The binder covered a mostly helical surface on a GntR family transcriptional regulator from Acidobacteriaceae, where an exposed phenylalanine and neighbouring leucines lay among arginines, a glutamine and a glutamate.

Target sequence: MTHSLNKRKETVAIDCTMDRESFVPLYLQIKSWLLSKIEAGQLSQGDVIPSETQFTSALRVSRGTVRQALFELRLEGYLVRKKGLGTFIGLSDSNMLRDSRC

Starting sequence of the 78-residue minibinder: GENDDDDDEEELREIKESMKRYLQKLQRLIDEKGVSDEIKELFEEAKRKFEEFAEKGSGDYDSIFDMIEEVLDKIMDQ

In silico complex, binder last:
Amino acid sequence: MTHSLNKRKETVAIDCTMDRESFVPLYLQIKSWLLSKIEAGQLSQGDVIPSETQFTSALRVSRGTVRQALFELRLEGYLVRKKGLGTFIGLSDSNMLRDSRC
Amino acid sequence: GENDDDDDEEELREIKESMKRYLQKLQRLIDEKGVSDEIKELFEEAKRKFEEFAEKGSGDYDSIFDMIEEVLDKIMDQ
Repeated sequence: MTHSLNKRKETVAIDCTMDRESFVPLYLQIKSWLLSKIEAGQLSQGDVIPSETQFTSALRVSRGTVRQALFELRLEGYLVRKKGLGTFIGLSDSNMLRDSRC
Repeated sequence: GENDDDDDEEELREIKESMKRYLQKLQRLIDEKGVSDEIKELFEEAKRKFEEFAEKGSGDYDSIFDMIEEVLDKIMDQ
């Protein structure tokens, strides 16, 4: 019974700290953190990522900052939004963004 | 005060630059994949609203971002 409660809702803990004194925008810091979790294997294809509310609560950043980070990762093919289910790690086989020029 | 307006002006500039990049990337996706007339009309409306926002210097950029996200959602569902 308790075993099945962890399947879809379990995601990585938000364990980064925002560097507000850096000139690197906060949305890029969030983007880099998520990419590092993918590279480390802590988030794999099909895994759900933390919700926007979890990010804003944990990091004390605006919703707009989180929106920018997640939207850019969607444009780059790292994330897939499934309405009603959340946002997931997608295949990065570049079906949307082949060129890394951008 | 008015001296603190530099932060507001910088933020608006960053928002405009980001939205411009997103619209450029969406244009490339639309050109490469081909899309329905519905998606193209929504994209052109988003561009028009962005131009109004950029010209006025303020407005409801959240709603423009909503439109930009909807364009991407529709492209991905196509």

All structures were computed, and every effect came from comparing predicted interfaces rather than from measurement. Binder helix 2 initially lay against target Q68, F71, E72 and L75, while helix 4 met target F71 and paired its acidic residues with target R67, R74 and R81. Each step modified the working design, the best one found up to that point.

## Step 1: K25E

The first substitution reversed the charge of binder K25, a helix 2 residue resting against target L75. Predicted affinity rose, and K25E entered the working design. Glutamate kept the same leucine contact, so the contacts did not explain the gain, although an acid may have suited this arginine-rich surface better.

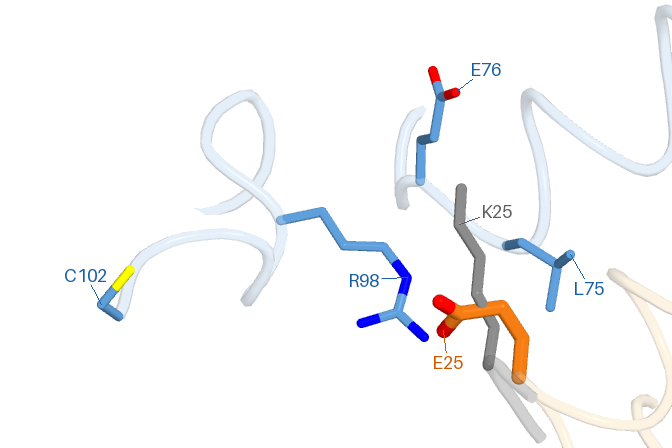
K25E, with the old side chain in gray, the new one in orange, and target L75, E76, R98 and C102 in blue. Throughout, dashed lines are the polar contacts of just the one model drawn; the text goes by what most predictions agree on, which may be fewer bonds.

## Step 2: D66Y

On helix 4, binder D66 formed a salt bridge with target R67. Replacing it with tyrosine produced a large predicted loss. The ring only grazed target R81 and K83, and the binder shifted, gaining some contacts but losing hydrogen bonds to target Q68 and E72. The charge pair had probably helped to position the helix.

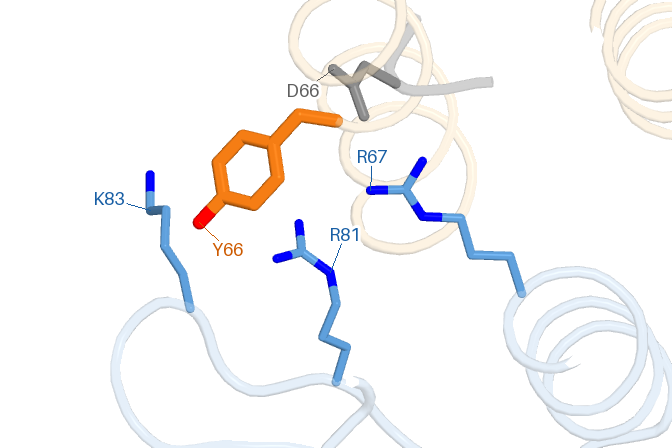
D66Y beside target R67, R81 and K83.

## Step 3: R21A

Binder R21, which hydrogen-bonded to target Y27 and formed a salt bridge with target E72, was shortened to alanine. The variant ranked worse. Alanine made no lasting contact, presumably because a methyl group offered neither the reach nor the charge needed for these partners.

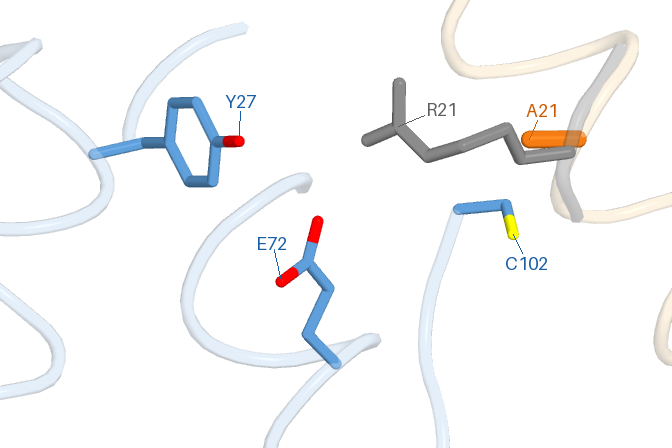
R21A with target Y27, E72 and C102.

## Step 4: D66Q

Glutamine replaced binder D66, the partner of target R67, and the modelled interaction became much weaker. The new side chain found no stable partner, the binder moved, and the backbone hydrogen bond between binder D62 and target R67 disappeared. A longer, neutral amide apparently could not stand in for the carboxylate.

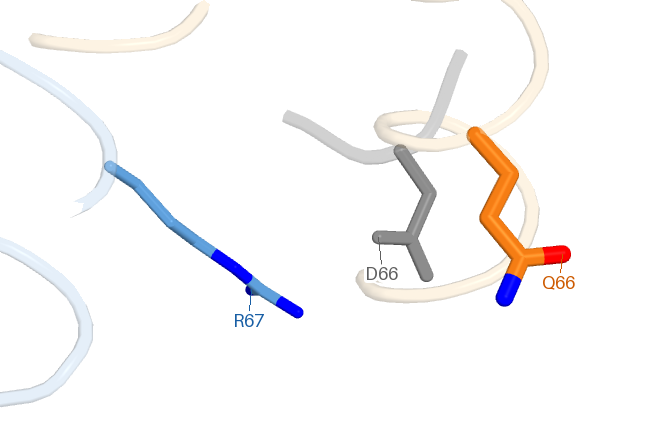
D66Q next to target R67.

## Step 5: D66A

The same binder aspartate, paired with target R67, was next reduced to alanine. This design was predicted to bind worse, though the loss was smaller than with tyrosine or glutamine. Alanine just brushed the arginine. Losing the charge probably hurt all three variants, with the smallest replacement being easiest to accommodate.

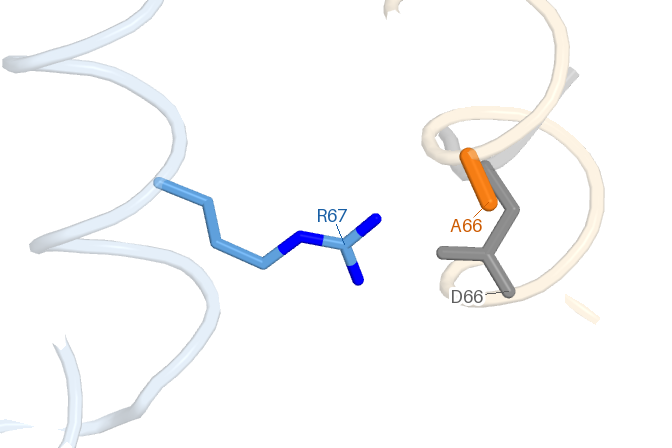
D66A and target R67.

## Step 6: F65D and I68Y

Two hydrophobic binder residues changed together: F65, lying against target R67, Q68 and F71, became aspartate, and I68, also touching target F71, became tyrosine. The pair ranked far worse. The binder could not be placed reliably, leaving its new contacts unknown. Added charge or bulk may have disrupted the packing around target F71, but the two effects could not be separated.

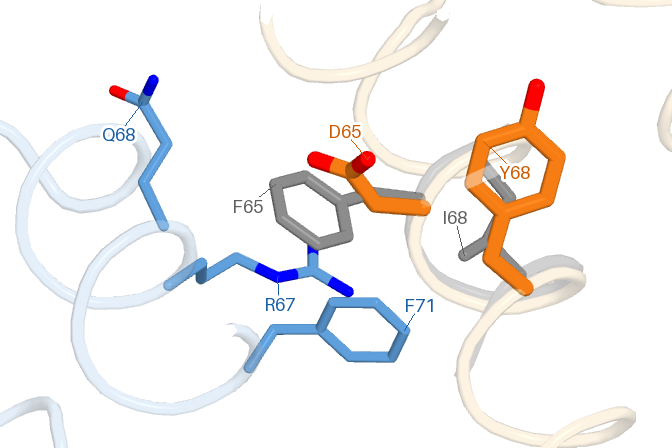
F65D and I68Y laid onto the working design's pose, with target R67, Q68 and F71.

## Step 7: E11S

Serine replaced binder E11, a helix 2 residue in only glancing contact with target S62. Predicted affinity fell sharply. Serine held no consistent contact, and the binder settled differently, with its Y22 gaining a hydrogen bond to target Q68. The faint original contact did not account for so large a loss.

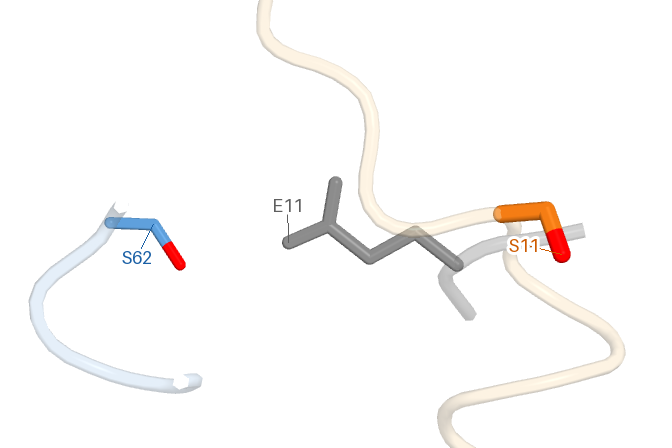
E11S near target S62.

## Step 8: D62Y and F65Q

Binder D62, which held target R67 through a salt bridge and a backbone hydrogen bond, became tyrosine, while binder F65, against target R67, Q68 and F71, became glutamine. The result was a predicted loss. Tyrosine leaned on target R63 and G64, and glutamine touched target R67 and hydrogen-bonded to the backbone of target G64. These contacts seemingly did not repay those surrendered, though neither substitution could be blamed alone.

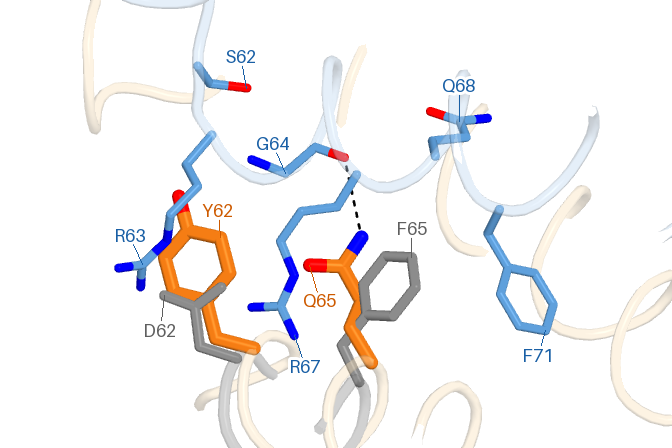
D62Y and F65Q among target R63, G64, R67, Q68 and F71.

## Step 9: D62N and E69F

Asparagine replaced binder D62, a partner of target R67, and phenylalanine replaced binder E69. That glutamate had formed salt bridges with target R67 and R81 and touched target F71, but also sat near the like charge of target E52. The modelled interaction grew stronger, and both substitutions joined K25E in the working design.

Binder N62 kept the backbone hydrogen bond, while F69 nestled against target L70, F71 and R81. Binder L26 gained contact with target F71 as binder F65 lost it, and binder M76 reached target R74. Broader nonpolar packing and relief of repulsion plausibly outweighed the lost salt bridges, although neither substitution was tested alone.

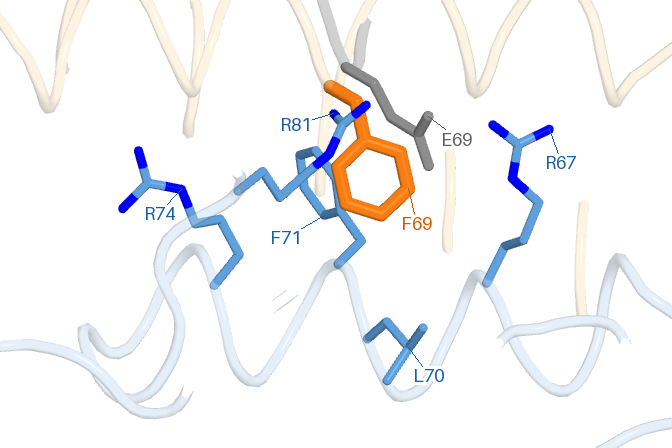
E69F with target R67, L70, F71, R74 and R81.

## Step 10: E14D and D66N

Binder E14, which skimmed target P25 and Q68, was shortened to aspartate, and binder D66, paired with target R67, became asparagine. The variant was predicted to bind much worse. Aspartate made a backbone hydrogen bond with target Q68, and asparagine held the arginine by a hydrogen bond only. Binder F69 and M76 lost their packing with target R81 and R74, respectively. Neutralising position 66 was a likely cause given the earlier steps, but E14D may have contributed.

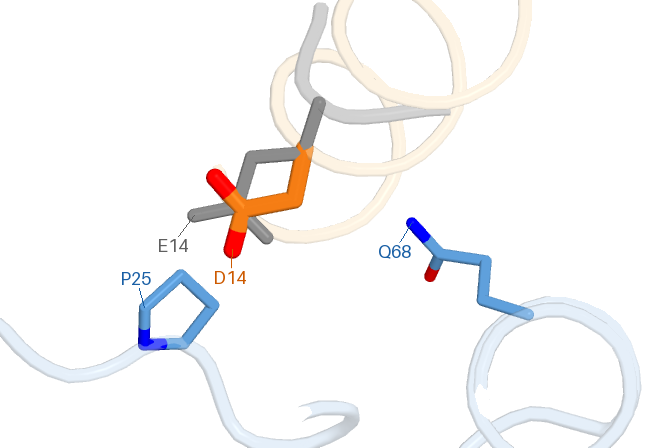
E14D beside target P25 and Q68.

## Step 11: N62E

Glutamate took the place of binder N62, which shared a backbone hydrogen bond with target R67. Predicted affinity fell. The bond survived and a salt bridge to target R63 appeared, so the contacts offered no explanation. An exposed charge pair may have returned too little for restraining and desolvating the longer side chain.

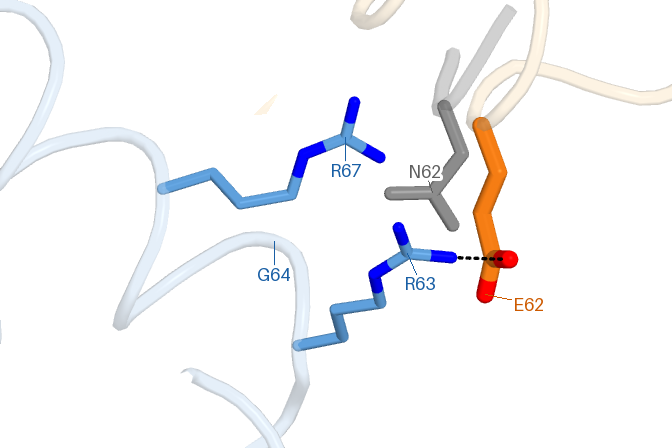
N62E with target R63, G64 and R67.

## Step 12: D66Q and D73E

This step combined glutamine at binder D66, opposite target R67, with glutamate at binder D73, which had salt bridges to target R74 and R81. A large predicted loss followed, and no dependable arrangement of the complex emerged. Because D66Q had already been very costly alone, the result said little about D73E.

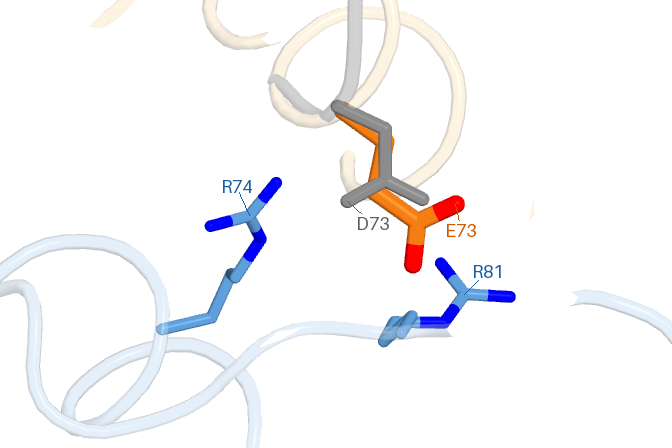
D73E superimposed on the working design's pose, with target R74 and R81.

## Step 13: F65Y

Binder F65, resting on target R67 and Q68, gained a hydroxyl by becoming tyrosine. The design ranked far worse. Tyrosine retained only the arginine contact. Binder I15 also lost its packing with target Q68, as did binder F69 and D73 with target R81. The site possibly lacked room or a partner for the hydroxyl.

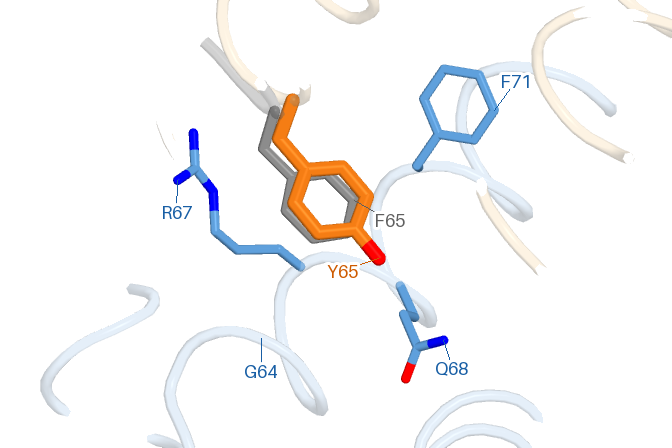
F65Y among target G64, R67, Q68 and F71.

## Step 14: D66Q and E70Y

Binder D66, the partner of target R67, again became glutamine, now alongside tyrosine at binder E70, which had no regular target contact. The modelled interaction weakened greatly. The binder's placement was too uncertain to read contacts from, and the tyrosine evidently did not compensate for the missing aspartate.

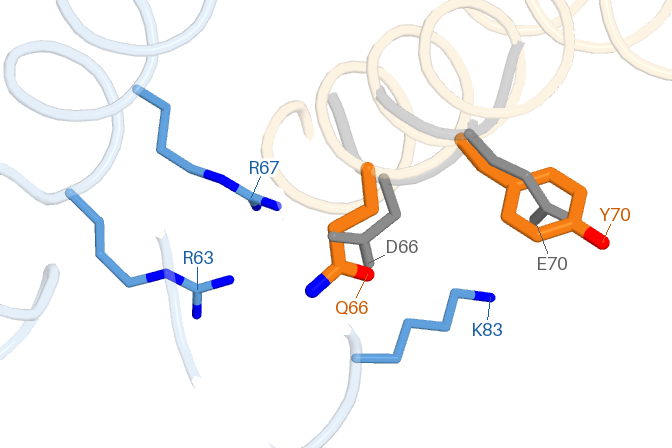
D66Q and E70Y overlaid on the working design's pose, with target R63, R67 and K83.

## Step 15: D7E

In helix 1, binder D7 had no persistent contact with the target. Lengthening it to glutamate left predicted affinity essentially unchanged, and the substitution was not kept. The new side chain scarcely reached target S62, consistent with a peripheral position.

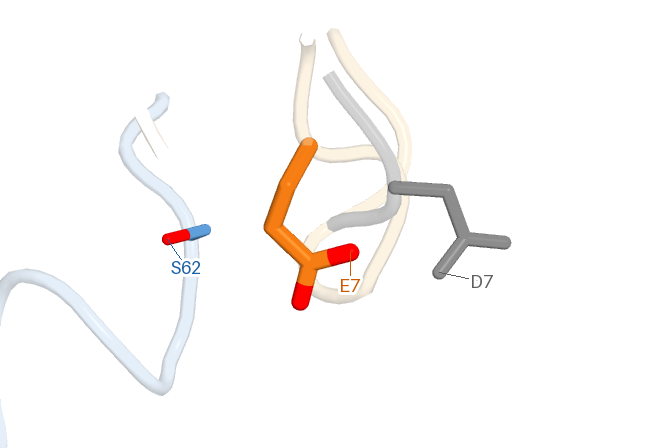
D7E near target S62.

## Step 16: I15R

Arginine replaced binder I15, which sat against target G64 and Q68. Predicted affinity dropped steeply. The arginine hydrogen-bonded to target S62 instead. Other contacts rearranged, with binder F65 regaining target F71 but binder F69 and M76 parting from target R81 and R74. A compact hydrophobic residue probably fitted the surface by the glycine better than a long cation did.

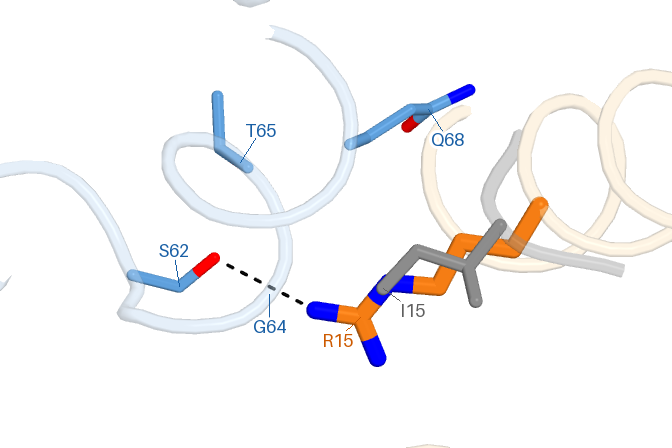
I15R with target S62, G64, T65 and Q68.

## The resulting design

The best design carried K25E, D62N and E69F. It ranked far better than the starting binder, and its interface was predicted with confidence.

Final sequence: GENDDDDDEEELREIKESMKRYLQELQRLIDEKGVSDEIKELFEEAKRKFEEFAEKGSGDYNSIFDMIFEVLDKIMDQ

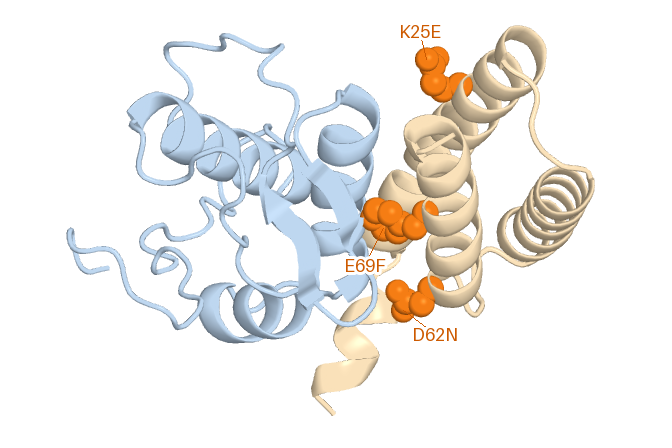
The whole final complex, with the target in pale blue, the binder in pale orange and the substituted side chains as orange spheres.

The predictions favoured a hydrophobic centre, with binder Y22, L26, I68, F69 and L72 surrounding target F71. Beside it, they preferred isoleucine to arginine at binder position 15 and phenylalanine to tyrosine at 65, both against target Q68. Glutamate was preferred to lysine at binder position 25 and asparagine to glutamate at 62, while the benefit of F69 was seen only together with N62.

Around this centre, the favoured binder matched the target's charges. Aspartate at binder position 66, facing target R67, had the strongest support, followed by arginine at 21, facing target Y27 and E72. Binder D73 and D77 paired with target R74, though their separate contributions were untested. Binder E11, which ultimately hydrogen-bonded to target S62, was also best retained. The predictions argued against neutralising binder D66, truncating R21 or making positions 15 and 65 more polar, and a new hydrogen bond or salt bridge did not by itself ensure a predicted gain.